Mutating a minibinder against the catalytic subunit of molybdopterin synthase

A tyrosine sat on a short loop between a strand and a helix, with a proline, a methionine and a tryptophan nearby and charged residues around them. This was the site on our target, the catalytic subunit of a metazoan molybdopterin synthase, and facing it was a helical minibinder of 76 residues. Every interface here was modelled, and every effect on binding was predicted rather than measured.

The target sequence: MFKTYLNEFMLTLTKEKLDVETALKFVVLPTTGGTSIFVGTTRNNFQNRNVVTLFYEAYEPMAKSEMLKISLEAQKKFNVARICIMHRLGEVPIAESSIIIACSSEHRSNAINAVEFLINELKSKVPIWKKEIYAEGDFTWKENPEVFWKC

The starting binder: MTEEEEVEFFQGKTLEELKEYFQKYRKEGNHEKPLFLIIFLAFKKLGKKDNPEKNVAKVLGISEKEVKEYRRRMRS

Predicted complex (target, then binder):
């Protein structure tokens, strides 16, 4: 597990379940009137195929440094008070969270704009990627149909 | 080689050298992580001007369709 605390940032790569309340409690300050949070979750469908889970991998040293860079840029550009970015690695089952991004600011528009900026920068600059695991990929050899199914 | 050493190694490469490693690893198979790293570095070096997917495809010597599939997997 990787965590970075630069007083105003919580940047986390973890195999553990993400907790939105942790992000919220970190970013809210007495001086902040606006908080914006994005939560990404695993959906059960991709291109008409049944997704069972997503599997996330990263080049963690570069992912950590790039997450810090985009957070510093967002803070300067949007004057947000705190930023939390949590990304899960490994298996992320259906309906579980892969990513949480939270920003706080004095006024809501700064926080909202910063979250959108971070979503876009993370996808293009941070080396985290996924693969879909489909129901047919869970198929085991079966001599008896009752043996094979897992989900 | 550690992940830190791999990143430092490829960050020091030119686009031509990145192409050579990409094509080598693509042919060998079982090199998915370094292939993703090279894709990320190519996008970073080329920037967002014009058509970045087309530019990366040209530089790495692969199809735009293949670049779009990498980019799809880079998005949450």
């Amino acid at each position: 597990m990787f965590k970075t605390y630069l007083n105003e940032f919580m940047l986390t790569l973890t195999k553990e379940k993400l907790d939105v309340e942790t992000a919220l409690k970190f970013v809210v300050l007495p001086t902040t009137g606006g908080t914006s949070i994005f939560v990404g979750t695993t959906r059960n469908n991709f291109q008409n195929r049944n997704v069972v889970t997503l599997f996330y991998e990263a080049y963690e040293p570069m992912a950590k440094s790039e997450m810090l860079k985009i957070s510093l840029e967002a803070q300067k550009k949007f004057n947000v008070a705190r930023i939390c970015i949590m990304h899960r690695l490994g298996e992320v089952p259906i309906a579980e969270s892969s990513i949480i991004i939270a920003c706080s600011s004095e006024h809501r528009s700064n926080a909202i704009n910063a979250v959108e900026f971070l979503i876009n920068e993370l996808k293009s600059k941070v080396p985290i990627w996924k693969k879909e695991i489909y129901a047919e990929g869970d198929f085991t050899w079966k001599e008896n149909p009752e043996v094979f199914w897992k989900c | 080689m550690t992940e830190e050493e791999e990143v430092e190694f490829f960050q020091g490469k030119t686009l031509e050298e990145l192409k050579e490693y990409f094509q080598k690893y693509r042919k060998e198979g079982n090199h998915e992580k370094p292939l993703f790293l090279i894709i990320f570095l190519a996008f970073k070096k080329l920037g967002k001007k014009d058509n970045p997917e087309k530019n990366v495809a040209k530089v790495l010597g692969i199809s735009e369709k293949e670049v779009k599939e990498y980019r799809r997997r880079m998005r949450s």

In the starting model, the binder's first helix lay over that tyrosine, the target's Y59, and its neighbours P61 and M62. The third helix ran across the target's Y59 and W129 toward the stretch from S124 to P127. The fifth helix and the tail met the target strand carrying K130. Each trial put mutations into the working design, meaning the best binder up to that point.

The first trial was K33L, in the third helix. The lysine rested against the target's Y59 and W129 and hydrogen bonded to the backbone of A58. With leucine there, the design came out far behind in the prediction. It could no longer be placed on the target with confidence. Leucine has neither the reach of lysine nor its charged tip, so hydrophobic contact alone was probably not enough here.

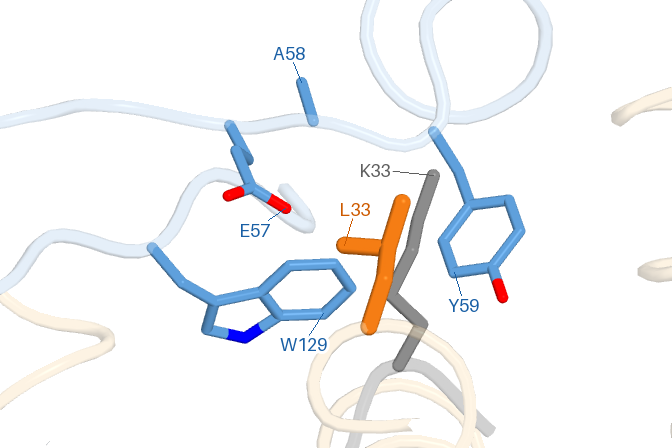
The binder's K33L mutation, with the old side chain in gray, the new one in orange, and target residues E57, A58, Y59 and W129 in blue. Each close-up shows one of several predicted models, with close polar atoms joined by dashes; the description keeps to bonds found in a majority of the models.

The second trial, K33R, replaced the same lysine beside the target's A58, Y59 and W129. This variant ranked higher and became the working design. Arginine preserved the lysine's contacts, added a salt bridge to the target's E57, and made a backbone hydrogen bond with Y59. Its broad, flat guanidinium group likely suited a spot where it could lie against aromatic rings and still reach an acid.

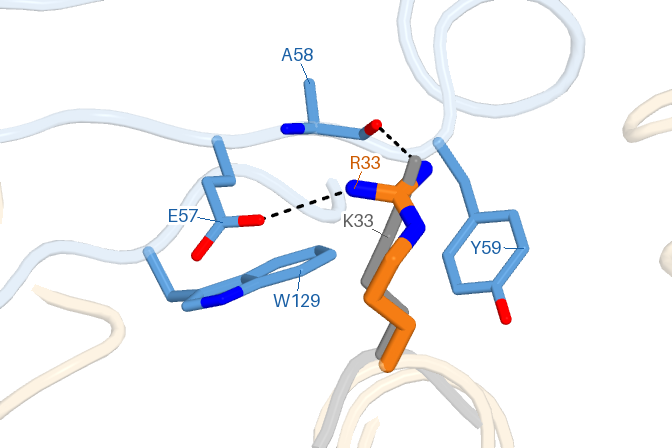
K33R on the binder, beside target residues E57, A58, Y59 and W129.

Trial three combined P34M and R73K. The proline, in the third helix, only grazed the target's Y59, while the arginine, in the fifth, hydrogen bonded to the backbone of the target's K130 through both its main chain and its side chain. The pair ranked far lower. No reliable complex emerged, leaving no contacts to show which mutation was responsible.

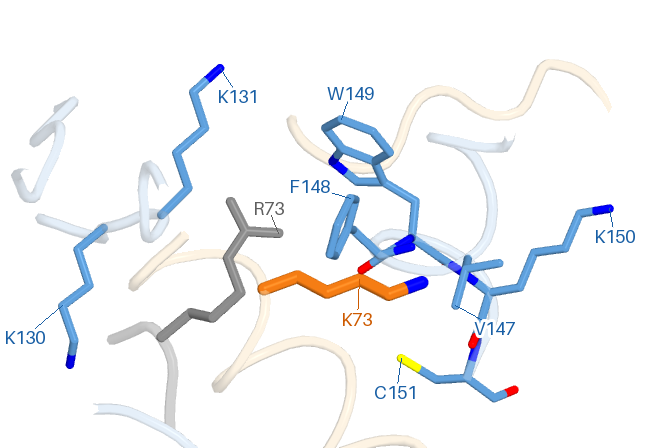
R73K, overlaid on the earlier design's pose, with target residues K130, K131 and V147 through C151.

In trial four the mutation was E3H, near the start of the first helix. The glutamate lay against the target's Y59 and P61 and hydrogen bonded to the backbone of E60. The prediction put this design far behind. Histidine touched only Y59, which suggested that losing the hold on the adjoining target helix, or losing the negative charge, was costly.

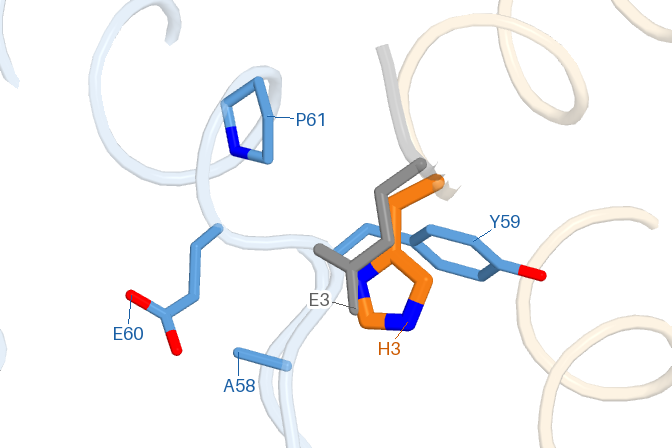
E3H and the target's A58, Y59, E60 and P61.

Trial five made F40D in the third helix, where the phenylalanine covered the target's K125, V126 and P127. The variant ranked far lower, and its position on the target became uncertain. A short, charged aspartate presumably could not replace the ring's broad surface, and burying it would have meant stripping away its water.

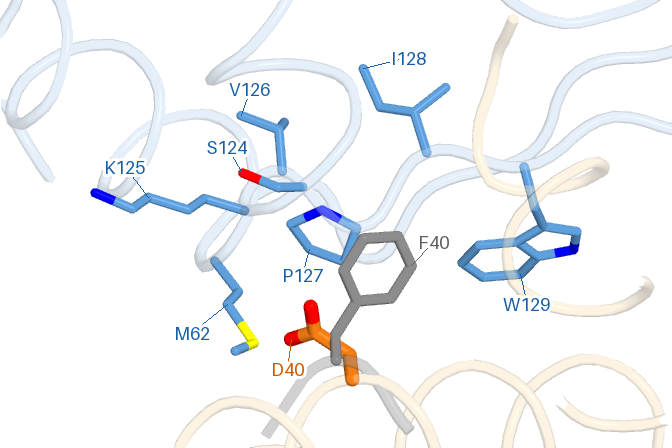
F40D, shown with the target's M62 and the stretch from S124 to W129.

Trial six paired E3D with F43M. The glutamate had its contacts with the target's Y59, E60 and P61, and the phenylalanine, in the third helix, just brushed the target's S124. Together the mutations came out ahead in the prediction, and both were carried forward. Aspartate stayed against Y59 and P61 without the hydrogen bond to E60, so that bond appeared dispensable. Methionine settled onto S124, perhaps helped by its flexibility. Neither mutation was tested alone, so the gain belonged to the pair.

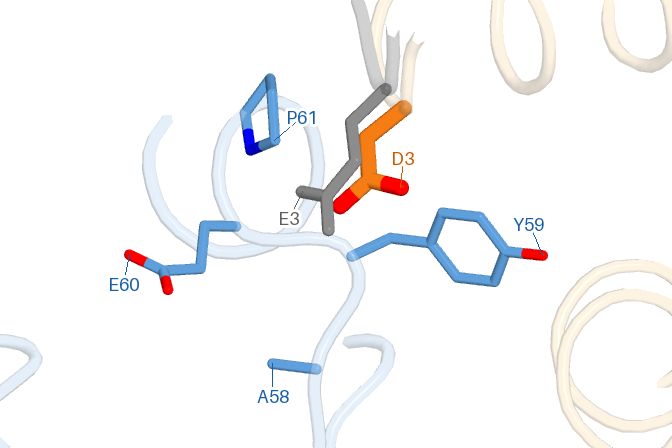
E3D next to target residues A58, Y59, E60 and P61.

Next came V7I, in trial seven. This valine in the first helix sat on the target's Y59 and M62. Isoleucine ranked higher and joined R33, D3 and M43 in the working design. It held on to the valine's partners and also reached the target's P61. The likely reason was that one extra carbon filled a little hydrophobic space while keeping the same branched shape.

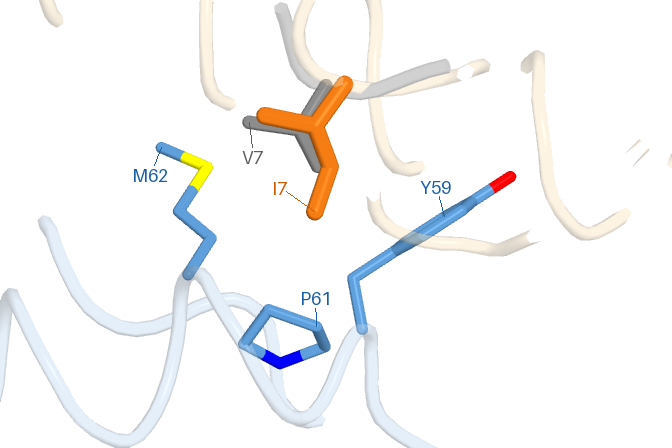
V7I with the target's Y59, P61 and M62.

Trial eight brought together E6L and R33Y. The glutamate, in the first helix, leaned on the target's Y59 and hydrogen bonded to it, and the arginine engaged the target's E57, A58, Y59 and W129. This design fell far behind in the prediction, with no dependable placement. Both mutations removed charged groups that had made polar contacts, so either could have done the damage.

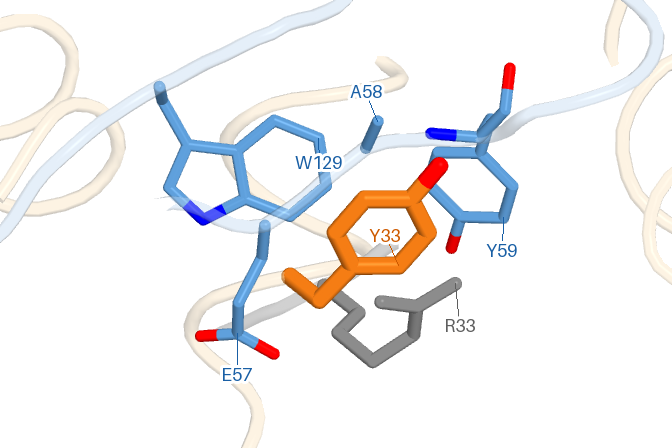
R33Y, superimposed on the earlier design's pose, among target residues E57, A58, Y59 and W129.

Trial nine took R73K by itself, changing the arginine that held the backbone of the target's K130. It ranked lower. Lysine retained the bond between the two main chains but lost the one from the side chain. Elsewhere, the binder's R72 and S76 lost backbone hydrogen bonds to the target's K130 and Y56, respectively. The binder's E32 gained a salt bridge to the target's K131, and R72 was no longer near the like charge of K130, but these changes evidently did not compensate. Arginine's hydrogen bonding geometry seemed to matter beyond its charge.

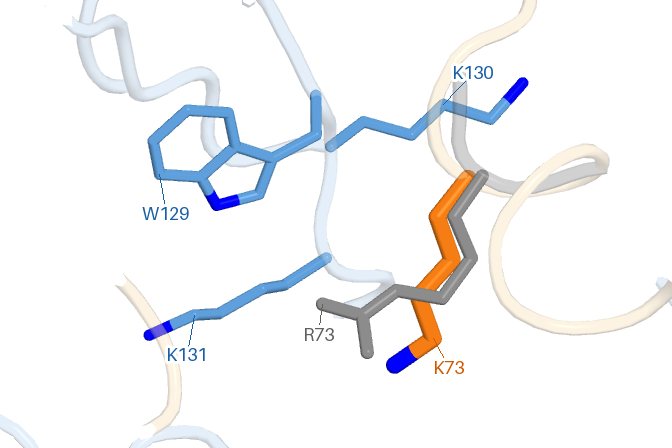
R73K alongside the target's W129, K130 and K131.

The mutations in trial ten were D3S and R72H. The aspartate touched the target's Y59 and P61. The arginine, in the fifth helix, lay on the target's F46, made a backbone hydrogen bond with K130 and formed a salt bridge with E132. The result ranked far lower, and the model found no convincing arrangement. A shorter, mostly neutral histidine would probably have lost the salt bridge, though the serine may also have contributed.

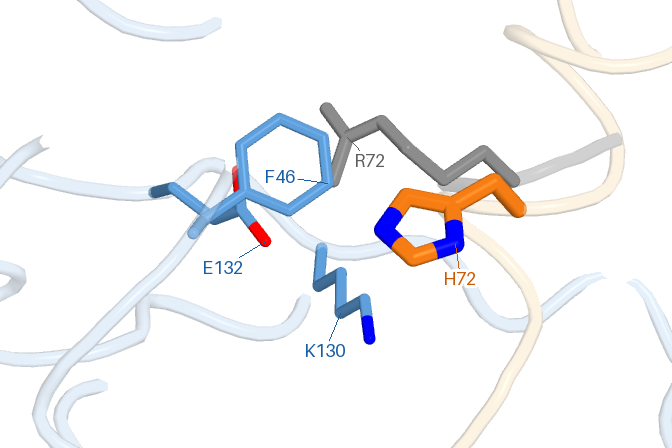
R72H near target residues F46, K130 and E132.

Trial eleven tested E4Y with F36H. The glutamate, in the first helix, rested on the target's P61, and the phenylalanine, in the third, on the target's W129. The pair came out far behind in the prediction. Both new residues kept those partners, but the binder's F40 and M43 lost touch with the target's S124. The third helix may have shifted, or the more polar histidine may have suited tryptophan less well, but the tyrosine's share could not be separated.

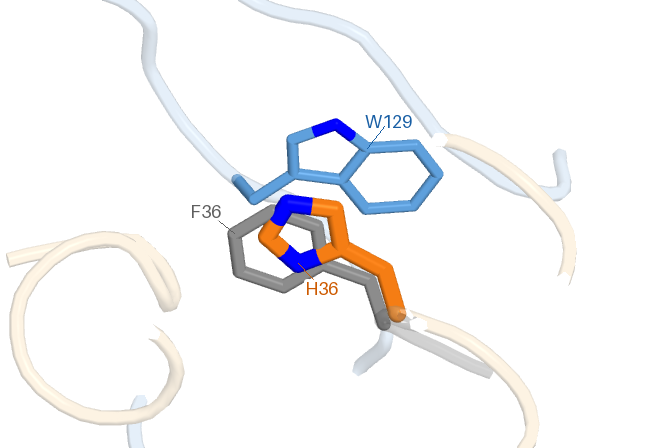
F36H and the target's W129.

In trial twelve, F40R replaced the ring that by then spanned the target's S124 through P127. Arginine ranked far lower. It hydrogen bonded to the backbone of the target's K123 and S124 and still touched S124 and K125, but it left V126 and P127. The binder's M43 also came off S124, and its R72 lost the backbone bond to K130. Taken with the aspartate result, this pointed to a need for nonpolar coverage that new hydrogen bonds could not meet.

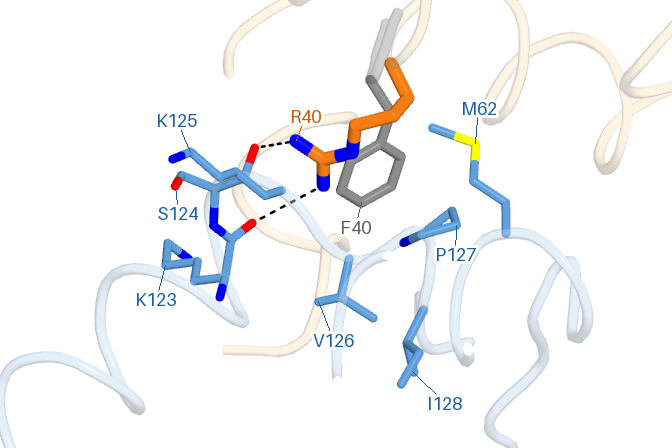
F40R with target residues M62 and K123 through I128.

Trial thirteen was L41F, at a leucine in the third helix that nestled against the target's M62. The prediction left it far behind, without a trustworthy bound structure. Both side chains are hydrophobic, so the trouble was plausibly a rigid ring too bulky for the space.

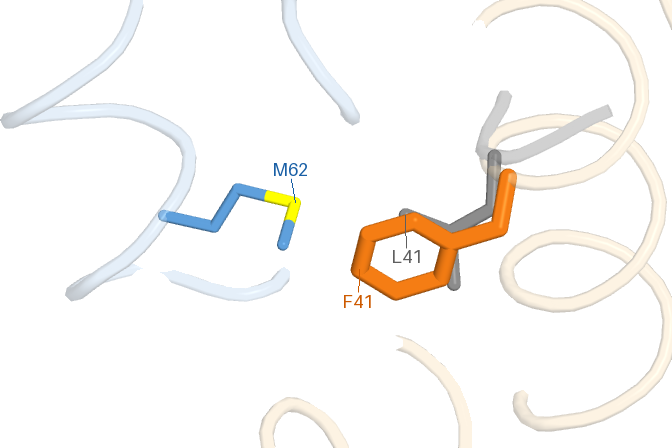
L41F beside the target's M62.

For trial fourteen, the mutations were D3F and R33Y. The aspartate lay on the target's Y59 and P61, and the arginine reached across Y59 and W129 to E57 and A58. This combination ranked far lower and gave no clear binding mode. Tyrosine could not have supplied the salt bridge to E57, a possible cause, although it was again accompanied by another mutation.

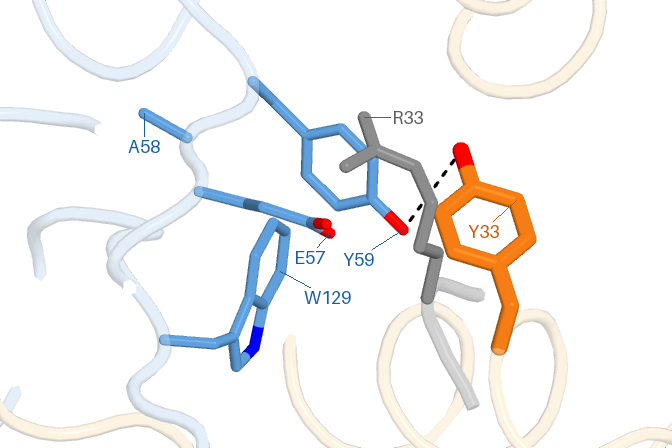
R33Y with the target's E57, A58, Y59 and W129.

Trial fifteen joined F36E to S76I. The phenylalanine sat against the target's W129. The serine, at the tip of the binder's tail, hydrogen bonded with the target's Y56 and H87 and touched I99. The variant came out far behind in the prediction, and its docking was unresolved. An acid in place of an aromatic contact could have explained this, as could a bulky nonpolar group in place of a small hydroxyl.

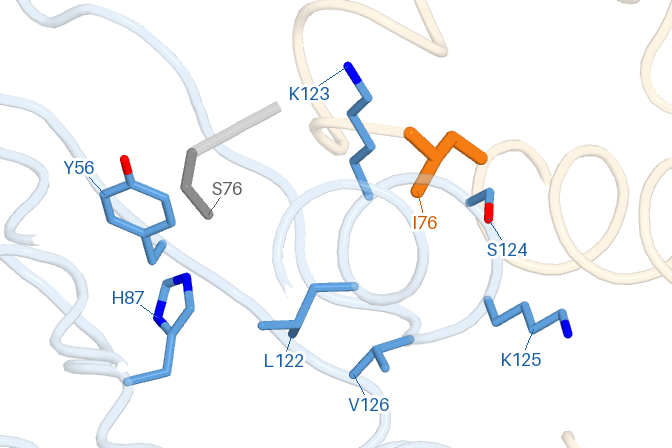
S76I, laid over the earlier design's pose, with target residues Y56, H87 and L122 through V126.

Trial sixteen, E6V, changed the glutamate that both touched and hydrogen bonded to the target's Y59. Valine ranked far lower. It still touched the tyrosine, but the hydrogen bond was gone, as was the one between the binder's S76 and the target's Y56. Y59 apparently favored a polar partner here, and valine's weak preference for helices may have added to the cost.

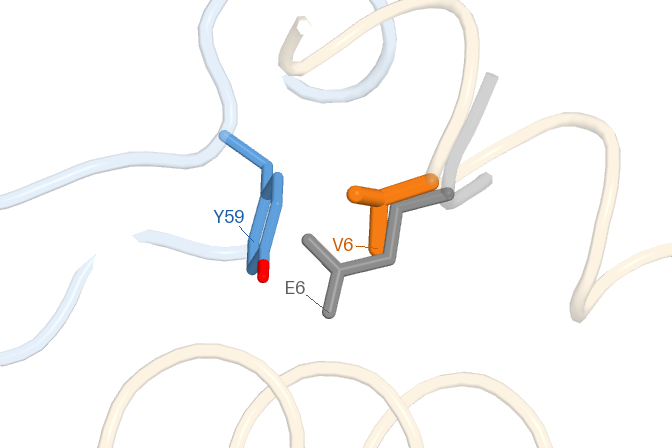
E6V next to the target's Y59.

In trial seventeen, E32S came with M74K. The glutamate, in the third helix, sat near the like charge of the target's E57. The methionine, in the fifth, made only glancing contact with the target's K123, I128 and W129. The design ended up far behind in the prediction and could not be reliably positioned. The old contacts did not explain so large a loss.

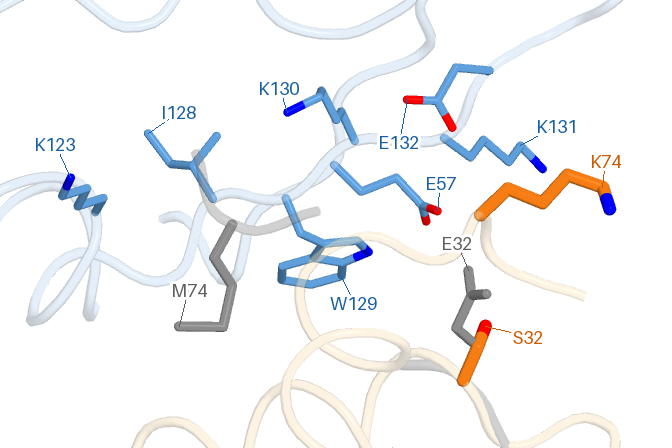
M74K and E32S, overlaid on the earlier design's pose, with the target's E57, K123 and I128 through E132.

Trial eighteen changed two arginines, through R33V and R73K. The first had engaged the target's E57, A58, Y59 and W129, and the second the backbone of K130. The variant ranked far lower, with no credible complex. Because R73K alone had cost less, the short, uncharged valine probably deepened the loss.

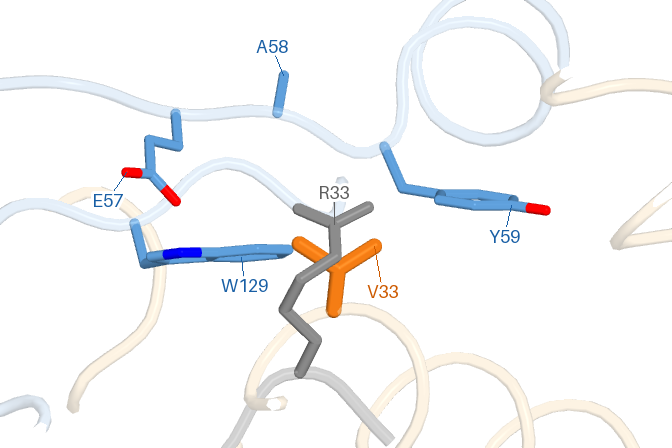
R33V among target residues E57, A58, Y59 and W129.

Trial nineteen reversed two charges with D3K and R33E. The aspartate had rested on the target's Y59 and P61, and the arginine had paired with the target's E57 beside the aromatic rings. This design came out far behind in the prediction, and no settled orientation was found. Glutamate would likely have repelled E57, though the lysine's effect was not isolated.

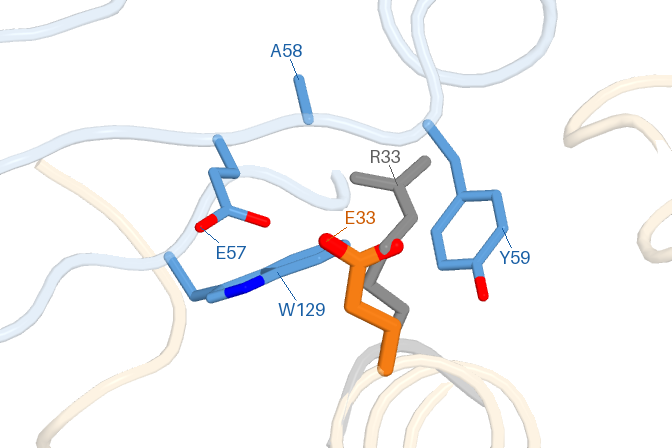
R33E shown with the target's E57, A58, Y59 and W129.

The best design overall was therefore the working design from trial seven, carrying E3D, V7I, K33R and F43M. It ranked far higher than the starting binder, and its interface was predicted with confidence.

The final sequence: MTDEEEIEFFQGKTLEELKEYFQKYRKEGNHERPLFLIIFLAMKKLGKKDNPEKNVAKVLGISEKEVKEYRRRMRS

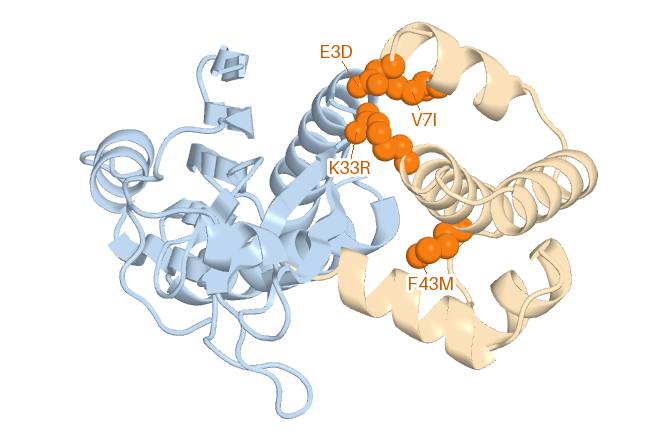
The whole final complex, with the target in pale blue, the binder in pale orange, and the side chains changed by E3D, V7I, K33R and F43M as orange spheres.

So what did this target want from a binder? The predictions favored surrounding its Y59 with both polar and nonpolar partners. Binder position 33 did best with a long, positive side chain, arginine above lysine, lying on the target's Y59 and W129 and reaching E57. Position 6 favored a glutamate that hydrogen bonded to the tyrosine, and position 7 an isoleucine extending over the target's P61 and M62. An acid touching P61 suited position 3, although aspartate's gain there was shared with methionine at 43.

Farther along the binder, the predictions favored phenylalanine at 40 over the target's V126 and P127, leucine at 41 against M62, and arginine at 73 on the backbone of K130. The case for keeping the binder's F36, R72 and S76 was less direct, since they changed only in pairs of mutations. The things to avoid, by these predictions, were a charge at 40, a bulky ring at 41, histidine at 3, lysine at 73, and a short hydrophobic side chain at 6 or 33, where the favored residues packed against the target and hydrogen bonded to it at once.